How does a small helical protein hold on to a surface crowded with positive charge? This site on RelE, an addiction module toxin from Bacilli, offered long, flexible lysines and arginines, mixed with a few glutamates and some leucine and phenylalanine. Salt bridges there had to compete with water, and nonpolar side chains had to fit between the charges.

The target sequence was: MYTLQYFEEAKEDYKKLDGSQRKIIDKGLNKIREQGKLAGAPLKGELQGCRKIKNRKHGLRIVFRPVENSDEVEIMQIIVIGKRERLKVFSDAESRLNSSLSTNVGEENPKN

The starting binder, an 88-residue miniprotein, was: QSLKEFLKEFLKIVKNMKNEEEKKRILKEFLEKIKSDPEFKKEVLKEFEKDLELIKKFYDLIDYIFDEKNDFDNEIIQVYLKAKKKQQ

Computed backbone of the complex, before any changes:
């Protein structure tokens, strides 16, 4: 299983979800824990190195990327959790990466 | 009828459809035309780059039929990010 690490803004995204949305997002997060960089599909261009998971029926998506911590352990960094305005998720991810480099790689391995 | 007006009318018709299977079929046919006709795709993407509301509405309609590995999904995302930067 891979450790998830959340951008601070992604933690706030999660808090805004209602109960049914959290259940769907939790399934996506678990897929990332189980599959790591094989989960979802790759993004390109300004989001090169990132991946996306979509729940098409509910319009929910997660943007994440694999990174290595100081111990060379691969960690899955959760950048955005989106529930509406499906394209806005990707502009938010770009914005967060550009202004929130390694210094915004927040808390490691929050408990499930 | 310009491509922009065609796209707006297409989105309006599809958005108002109640039969989800027919909606999916029409959207998939549109996406197949995009895939098979590079010049049409190029012109559609140019219109999306000019009109952020058009691209957002179109994406909301087709997103539920894309799997996450579809190449056009990424192309729309990139056009959106490019257009968003031009506004700022």
């Amino acid at each position: 299983m891979y450790t998830l690490q959340y951008f601070e803004e992604a933690k706030e995204d999660y808090k805004k979800l209602d109960g049914s949305q959290r259940k769907i997002i939790d399934k996506g997060l678990n897929k990332i824990r189980e599959q790591g960089k094989l989960a979802g599909a790759p993004l390109k261009g300004e989001l090169q190195g990132c991946r996306k998971i979509k729940n098409r029926k509910h319009g929910l998506r997660i943007v994440f990327r694999p990174v290595e911590n100081s111990d060379e352990v691969e960690i899955m960094q959760i950048i955005v959790i989106g529930k509406r305005e499906r394209l806005k998720v990707f502009s938010d991810a770009e914005s967060r990466l550009n202004s929130s480099l390694s210094t915004n790689v927040g808390e490691e391995n929050p408990k499930n | 009828q310009s491509l922009k007006e065609f796209l707006k009318e297409f989105l309006k018709i599809v958005k108002n459809m109640k039969n989800e299977e027919e909606k999916k079929r029409i959207l998939k046919e549109f996406l197949e035309k995009i895939k098979s006709d590079p010049e049409f795709k190029k012109e559609v993407l140019k219109e999306f780059e000019k009109d952020l509301e058009l691209i957002k509405k179109f994406y909301d309609l087709i997103d539920y039929i894309f799997d996450e590995k579809n190449d056009f999904d990424n192309e729309i995302i990139q056009v959106y990010l490019k257009a968003k930067k031009k506004q700022q």

Every structure and effect described here came from a model's prediction of the interface, not from measurement. Each mutant of the binder was compared with the parent sequence, the best design up to that point.

## Mutant 1

With Asp73Tyr and Ile77Trp, the modelled interface deteriorated sharply, leaving no reliable binding arrangement. Asp73 had formed salt bridges with target Lys52 and Lys54, while Ile77 had rested on target Phe90. Lost charge, added bulk or both could have been responsible.

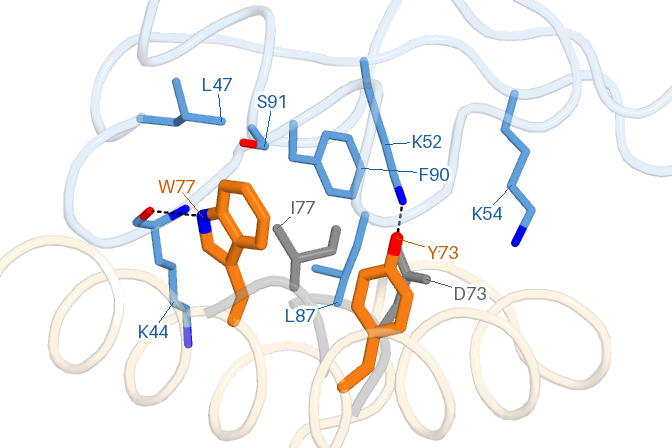
Asp73Tyr and Ile77Trp are shown near target Lys52, Lys54 and Phe90, with old side chains gray, new ones orange and target residues blue. Only one of the repeated predictions is pictured each time, with dashes for its possible hydrogen bonds; the text goes by what most predictions agree on, which may be fewer bonds.

## Mutant 2

Ile55Met, Asp60Glu, Asp67Tyr and Tyr80Ile made the binder far less likely to bind, by the model, which could not place it with confidence. Asp60 had paired with target Arg86 and Tyr80 had leaned on target Leu87. The other two positions had only grazed the surface.

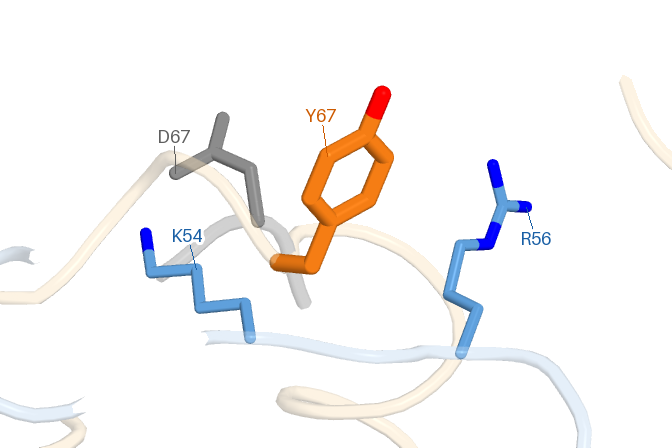
Asp67Tyr is shown with target Lys54 and Arg56.

## Mutant 3

After Tyr64Val and Lys85Arg, computed binding went up, and this became the parent sequence. Valine gave up the tyrosine's packing and backbone hydrogen bond with target Arg56. Arg85 still lay against target Glu46 but kept only the salt bridge to target Glu94. Elsewhere, the binder's Tyr80 gained packing and a hydrogen bond with target Ser91, so the benefit may have been indirect.

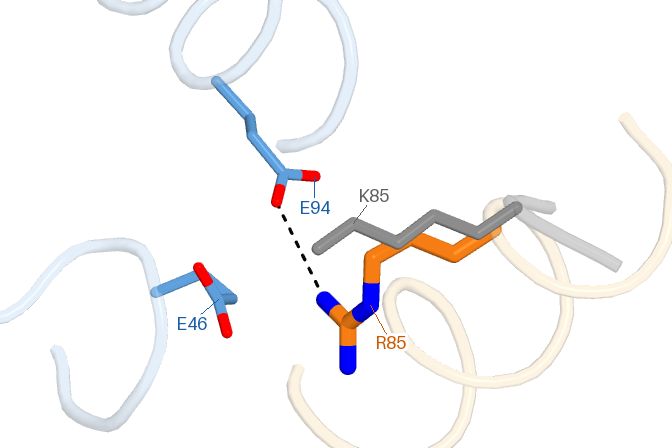
Lys85Arg is shown with target Glu46 and Glu94.

## Mutant 4

The combination of Ile65Val, Asp67Glu, Ile77Glu and Lys84Gln was predicted to bind much more weakly. Glu77 did gain salt bridges to target Lys52 and Lys54. However, position 65 lost its backbone bond to target Arg56, position 84 loosened from target Ser91, and the binder's Glu68 lost packing. A charge beside target Phe90 may have cost more than its bridges repaid.

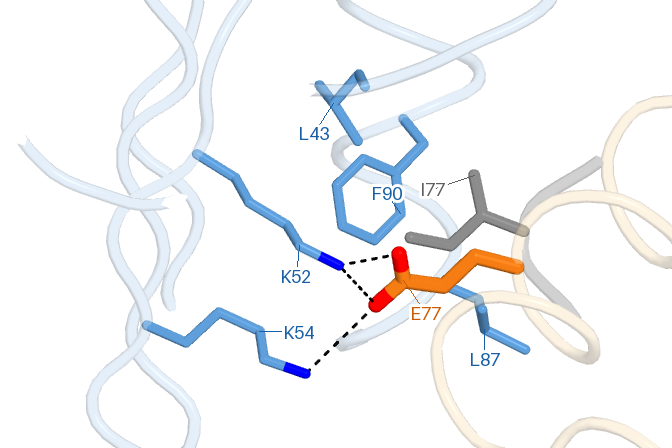
Ile77Glu is shown among target Lys52, Lys54 and Phe90.

## Mutant 5

Computed binding went down with Glu68Ala, Lys69Asn, Asn74Thr and Lys84Arg. The short alanine kept a backbone bond to target Lys52 but no longer reached target Gly40 and Ala41, and Thr74 lost the asparagine's hydrogen bond to the backbone of target Pro42. A looser hold on that loop was a plausible cause.

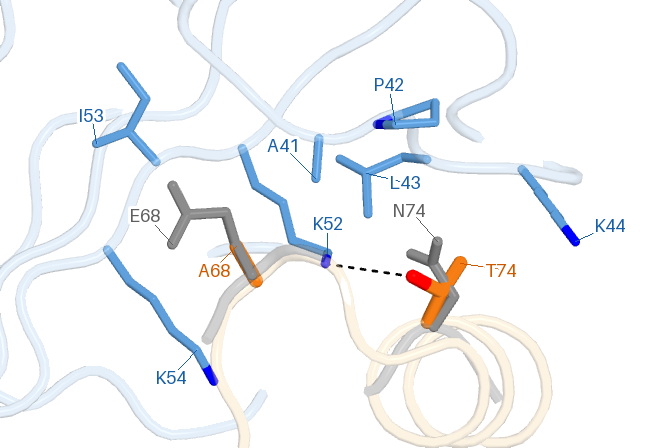
Glu68Ala and Asn74Thr are shown with target Ala41, Pro42, Lys44 and Lys52.

## Mutant 6

Tyr59Phe, Glu68Lys, Ile77Thr and Leu81Trp gave a design predicted to bind far worse, with no dependable placement. Leu81 had nestled against target Leu47, Phe90 and Ser91, where tryptophan may have been too large. Lys68 also put positive charge at a position beside target Lys52 and Lys54.

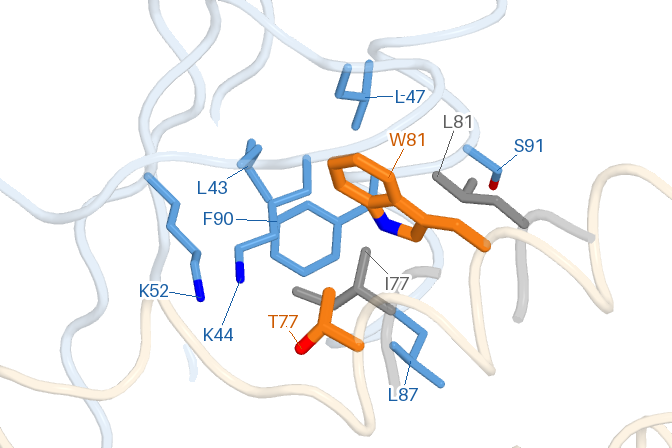
Leu81Trp and Ile77Thr, laid onto the parent's pose, are shown near target Leu47, Phe90 and Ser91.

## Mutant 7

Lys56Glu and Gln78Asn left computed binding about the same, and the parent sequence stayed. The shorter Asn78 hydrogen-bonded to the backbone of target Glu46 as well as Lys44, while position 56 still just brushed target Leu87. Losses elsewhere, including the bridge from binder Asp73 to target Lys54, may have offset the gain.

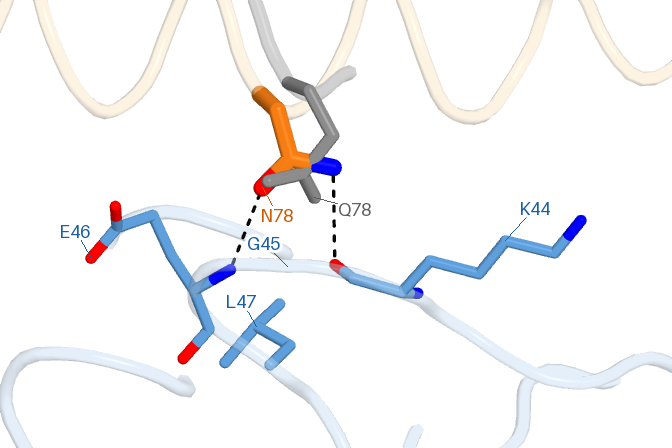
Gln78Asn is shown beside the target loop from Lys44 to Leu47.

## Mutant 8

The modelled interface deteriorated greatly with Asp63Asn, Asp67Glu, Glu68Lys and Arg85Phe, and the binder's position became uncertain. Asp63 had bridged target Lys54, Arg61 and Arg86, something a neutral amide could not do. Phenylalanine likewise could not replace Arg85's pairing with target Glu94.

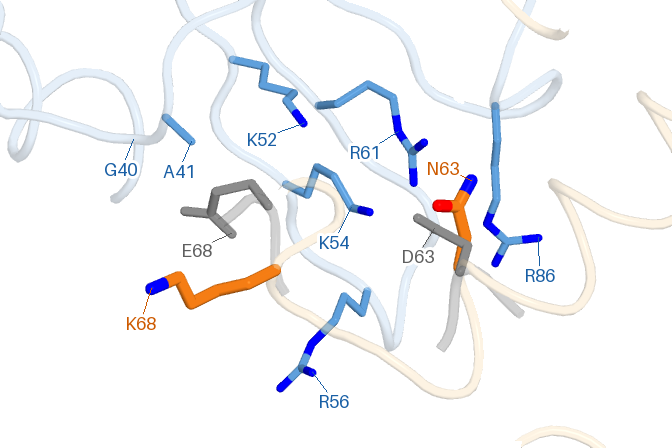
Asp63Asn and Glu68Lys, laid onto the parent's pose, are shown near target Lys52, Lys54, Arg61 and Arg86.

## Mutant 9

The Tyr59Gln and Phe66Trp mutant was predicted to bind more weakly. Gln59 still touched target Leu87 but lost the ring's packing on target Arg86. Trp66 kept its backbone bond to target Arg56 and added packing on target Lys54, apparently too little to offset that loss and others at binder Glu68 and Tyr80.

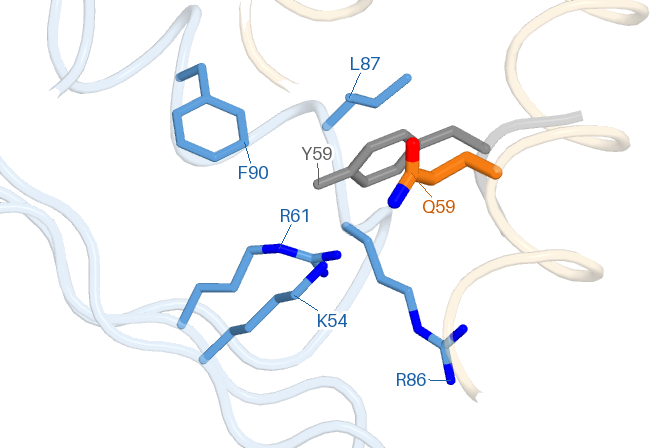
Tyr59Gln is shown with target Arg86, Leu87 and Phe90.

## Mutant 10

With Ile55Met, Val64Lys, Glu68Arg and Asn74Ser, the design was much less likely to bind, by the model, and no convincing complex emerged. Glu68 and Asn74 had both hydrogen-bonded to target Lys52, and Val64 had sat near target Arg56 and Arg86. The new positive charges were probably repelled there.

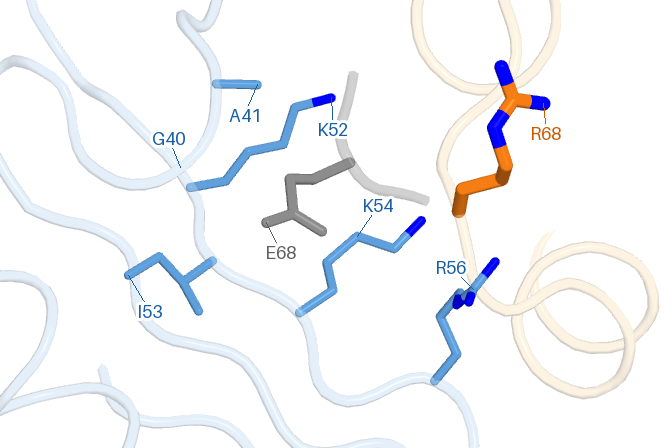
Glu68Arg, laid onto the parent's pose, is shown near target Lys52, Lys54 and Arg56.

## Mutant 11

Ile55Gln, Tyr59Asn, Phe66Gln and Asp73Asn sent computed binding steeply down, again without a trustworthy arrangement. Amides replaced both Ile55 and Tyr59, which had covered target Leu87, and the charge that had engaged target Lys52 and Lys54 was gone. Either loss might have mattered.

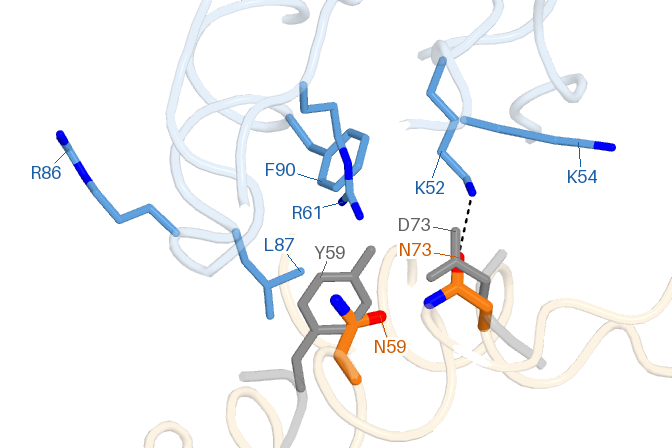
Tyr59Asn and Asp73Asn are shown with target Lys52, Lys54, Arg86 and Leu87.

## Mutant 12

Pro38Glu, Lys56Glu, Asp73Glu and Gln78Asn were together predicted to bind more tightly, and all were carried forward. Glu73 kept both lysine bridges, Asn78 bonded to the backbone of target Lys44 and Glu46, and Glu56 now lay against target Arg86. The binder's Asp60 traded its bridge to that arginine for backbone hydrogen bonds with target Arg84 and Arg86.

Lys56Glu and Gln78Asn had been neutral as a pair, so the gain presumably needed the longer Glu73, the non-contacting Glu38, or both.

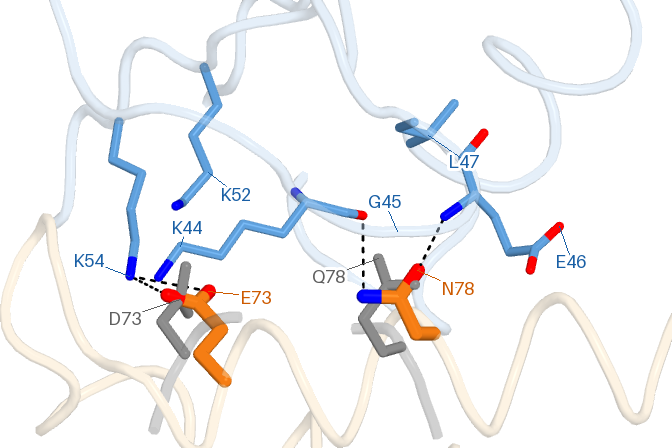
Asp73Glu and Gln78Asn are shown with target Lys44, Glu46, Lys52 and Lys54.

## Mutant 13

Glu73Gln with Tyr80Asn was predicted to bind much worse. Glutamine, similar in size but uncharged, lost the salt bridges to target Lys52 and Lys54. Asn80 still touched target Leu87, but binder Glu56 and Asp60 lost contacts around target Arg86. The missing charge was a likely contributor, though it was not tested alone.

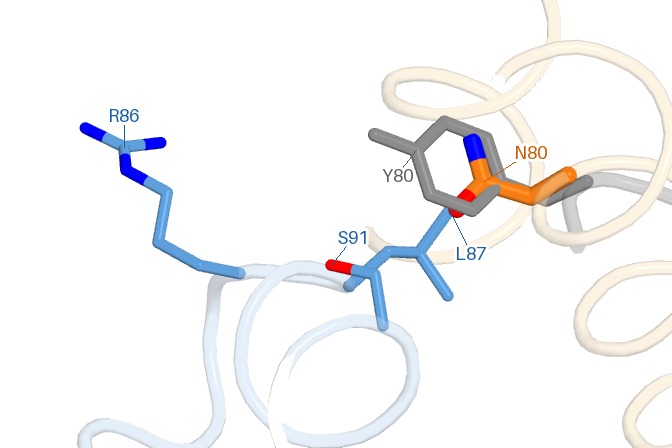
Tyr80Asn is shown with target Arg86, Leu87 and Ser91.

## Mutant 14

With Phe6Tyr, Lys33Arg, Ile76Met and Lys82Arg, the modelled interface improved, giving a new parent sequence. Only position 82 steadily touched the target, lying against Glu46 both before and after, and binder Asn78 gained packing on that glutamate. These small differences did not really explain the result.

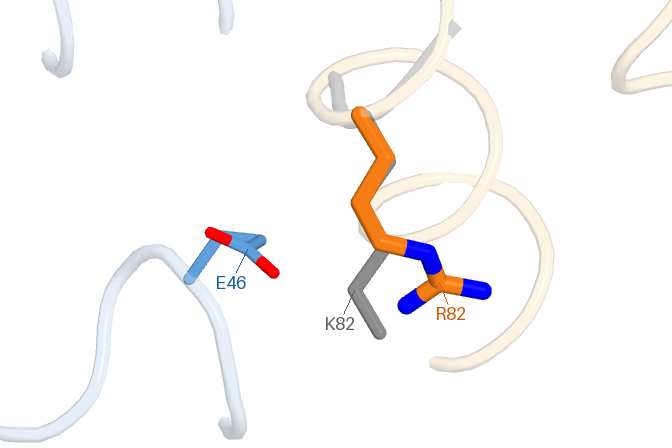
Lys82Arg is shown with target Glu46.

## Mutant 15

Computed binding went down a long way with Asp60Trp, Ile77Val, Tyr80Trp and Arg82Leu. Val77 and Leu82 kept their packing partners. Trp60 and Trp80 also lay against the target, but lost the hydrogen bonds their predecessors had made to its Arg84 to Arg86 loop. Extra bulk seemed a poor substitute for those bonds.

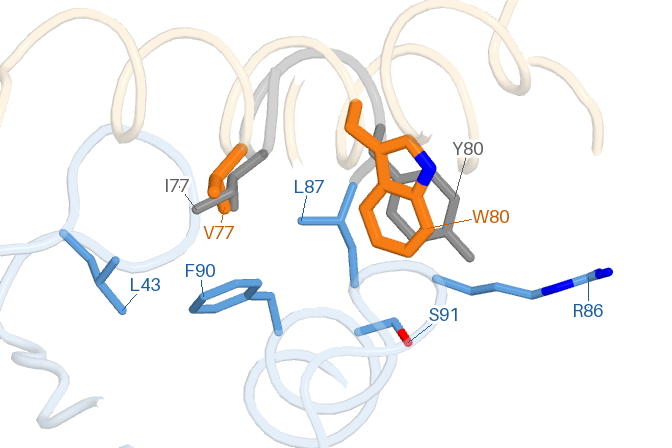
Tyr80Trp and Ile77Val are shown with target Arg86, Leu87, Phe90 and Ser91.

## Mutant 16

Ile55Arg, Asp63His, Glu73Arg and Asn78Val made the design far less likely to bind, by the model, with no secure placement. Both acids had bridged target Lys54, so removing one charge and reversing the other probably hurt. Valine also lacked the amide with which Asn78 could bond to the target's backbone.

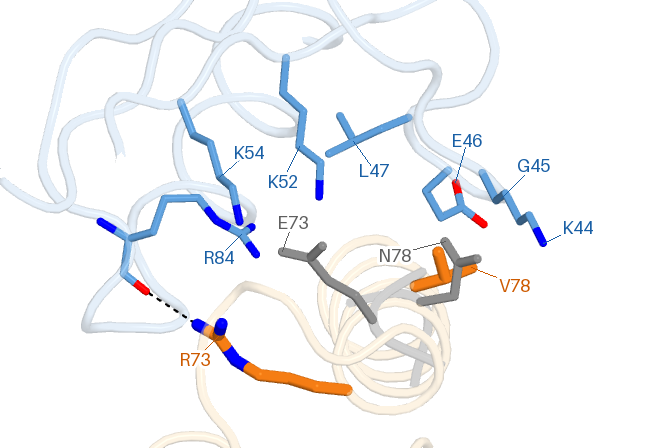
Glu73Arg and Asn78Val are shown with target Lys44, Glu46 and Lys54.

## Mutant 17

The mutant carrying Glu56Lys, Glu73Leu, Ile77Asp and Arg85Lys was predicted to bind far more weakly, and its arrangement was unresolved. Lysines at 56 and 85 had been tolerated earlier. Suspicion therefore fell on leucine, which could not bridge target Lys54, and on aspartate replacing the nonpolar contact with target Phe90.

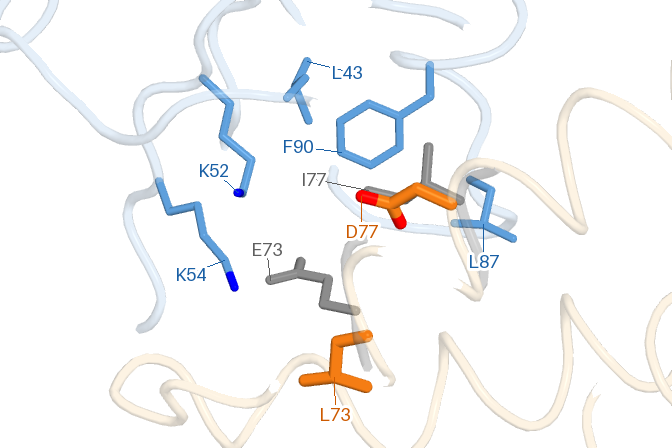
Glu73Leu and Ile77Asp, laid onto the parent's pose, are shown near target Lys54 and Phe90.

## What the target asked for

The best design was mutant 14, which also carried the mutations of mutants 3 and 12. It was predicted to bind far better than the starting binder, with a confidently modelled interface.

Its sequence was: QSLKEYLKEFLKIVKNMKNEEEKKRILKEFLERIKSDEEFKKEVLKEFEKDLELIEKFYDLIDVIFDEKNDFENEMINVYLRAKRKQQ

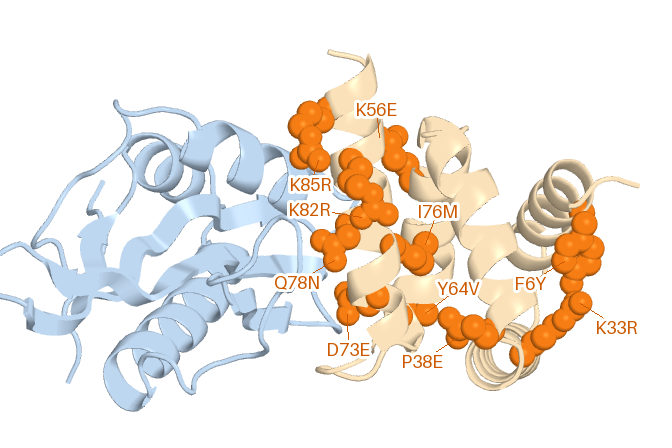
The final complex is shown with the target pale blue, the binder pale orange and side chains that differ from the start as orange spheres.

The predictions favored acids at binder positions 63 and 73, facing target Lys54 and its basic neighbors, and arginine at 85, facing target Glu46 and Glu94. They favored Tyr59 and Tyr80 against target Leu87, and medium-sized aliphatic side chains, Ile77 and Leu81, against target Phe90. Around these, binder Asp60, Glu68 and Asn78 supplied hydrogen bonds involving the backbone.

They disfavored losing the charge at 63 or 73, placing a positive charge at 68, and putting charge or tryptophan into the patch around target Phe90. Since mutations always came in groups, these preferences were inferred from patterns, but they pointed toward matched charges around a snug nonpolar center.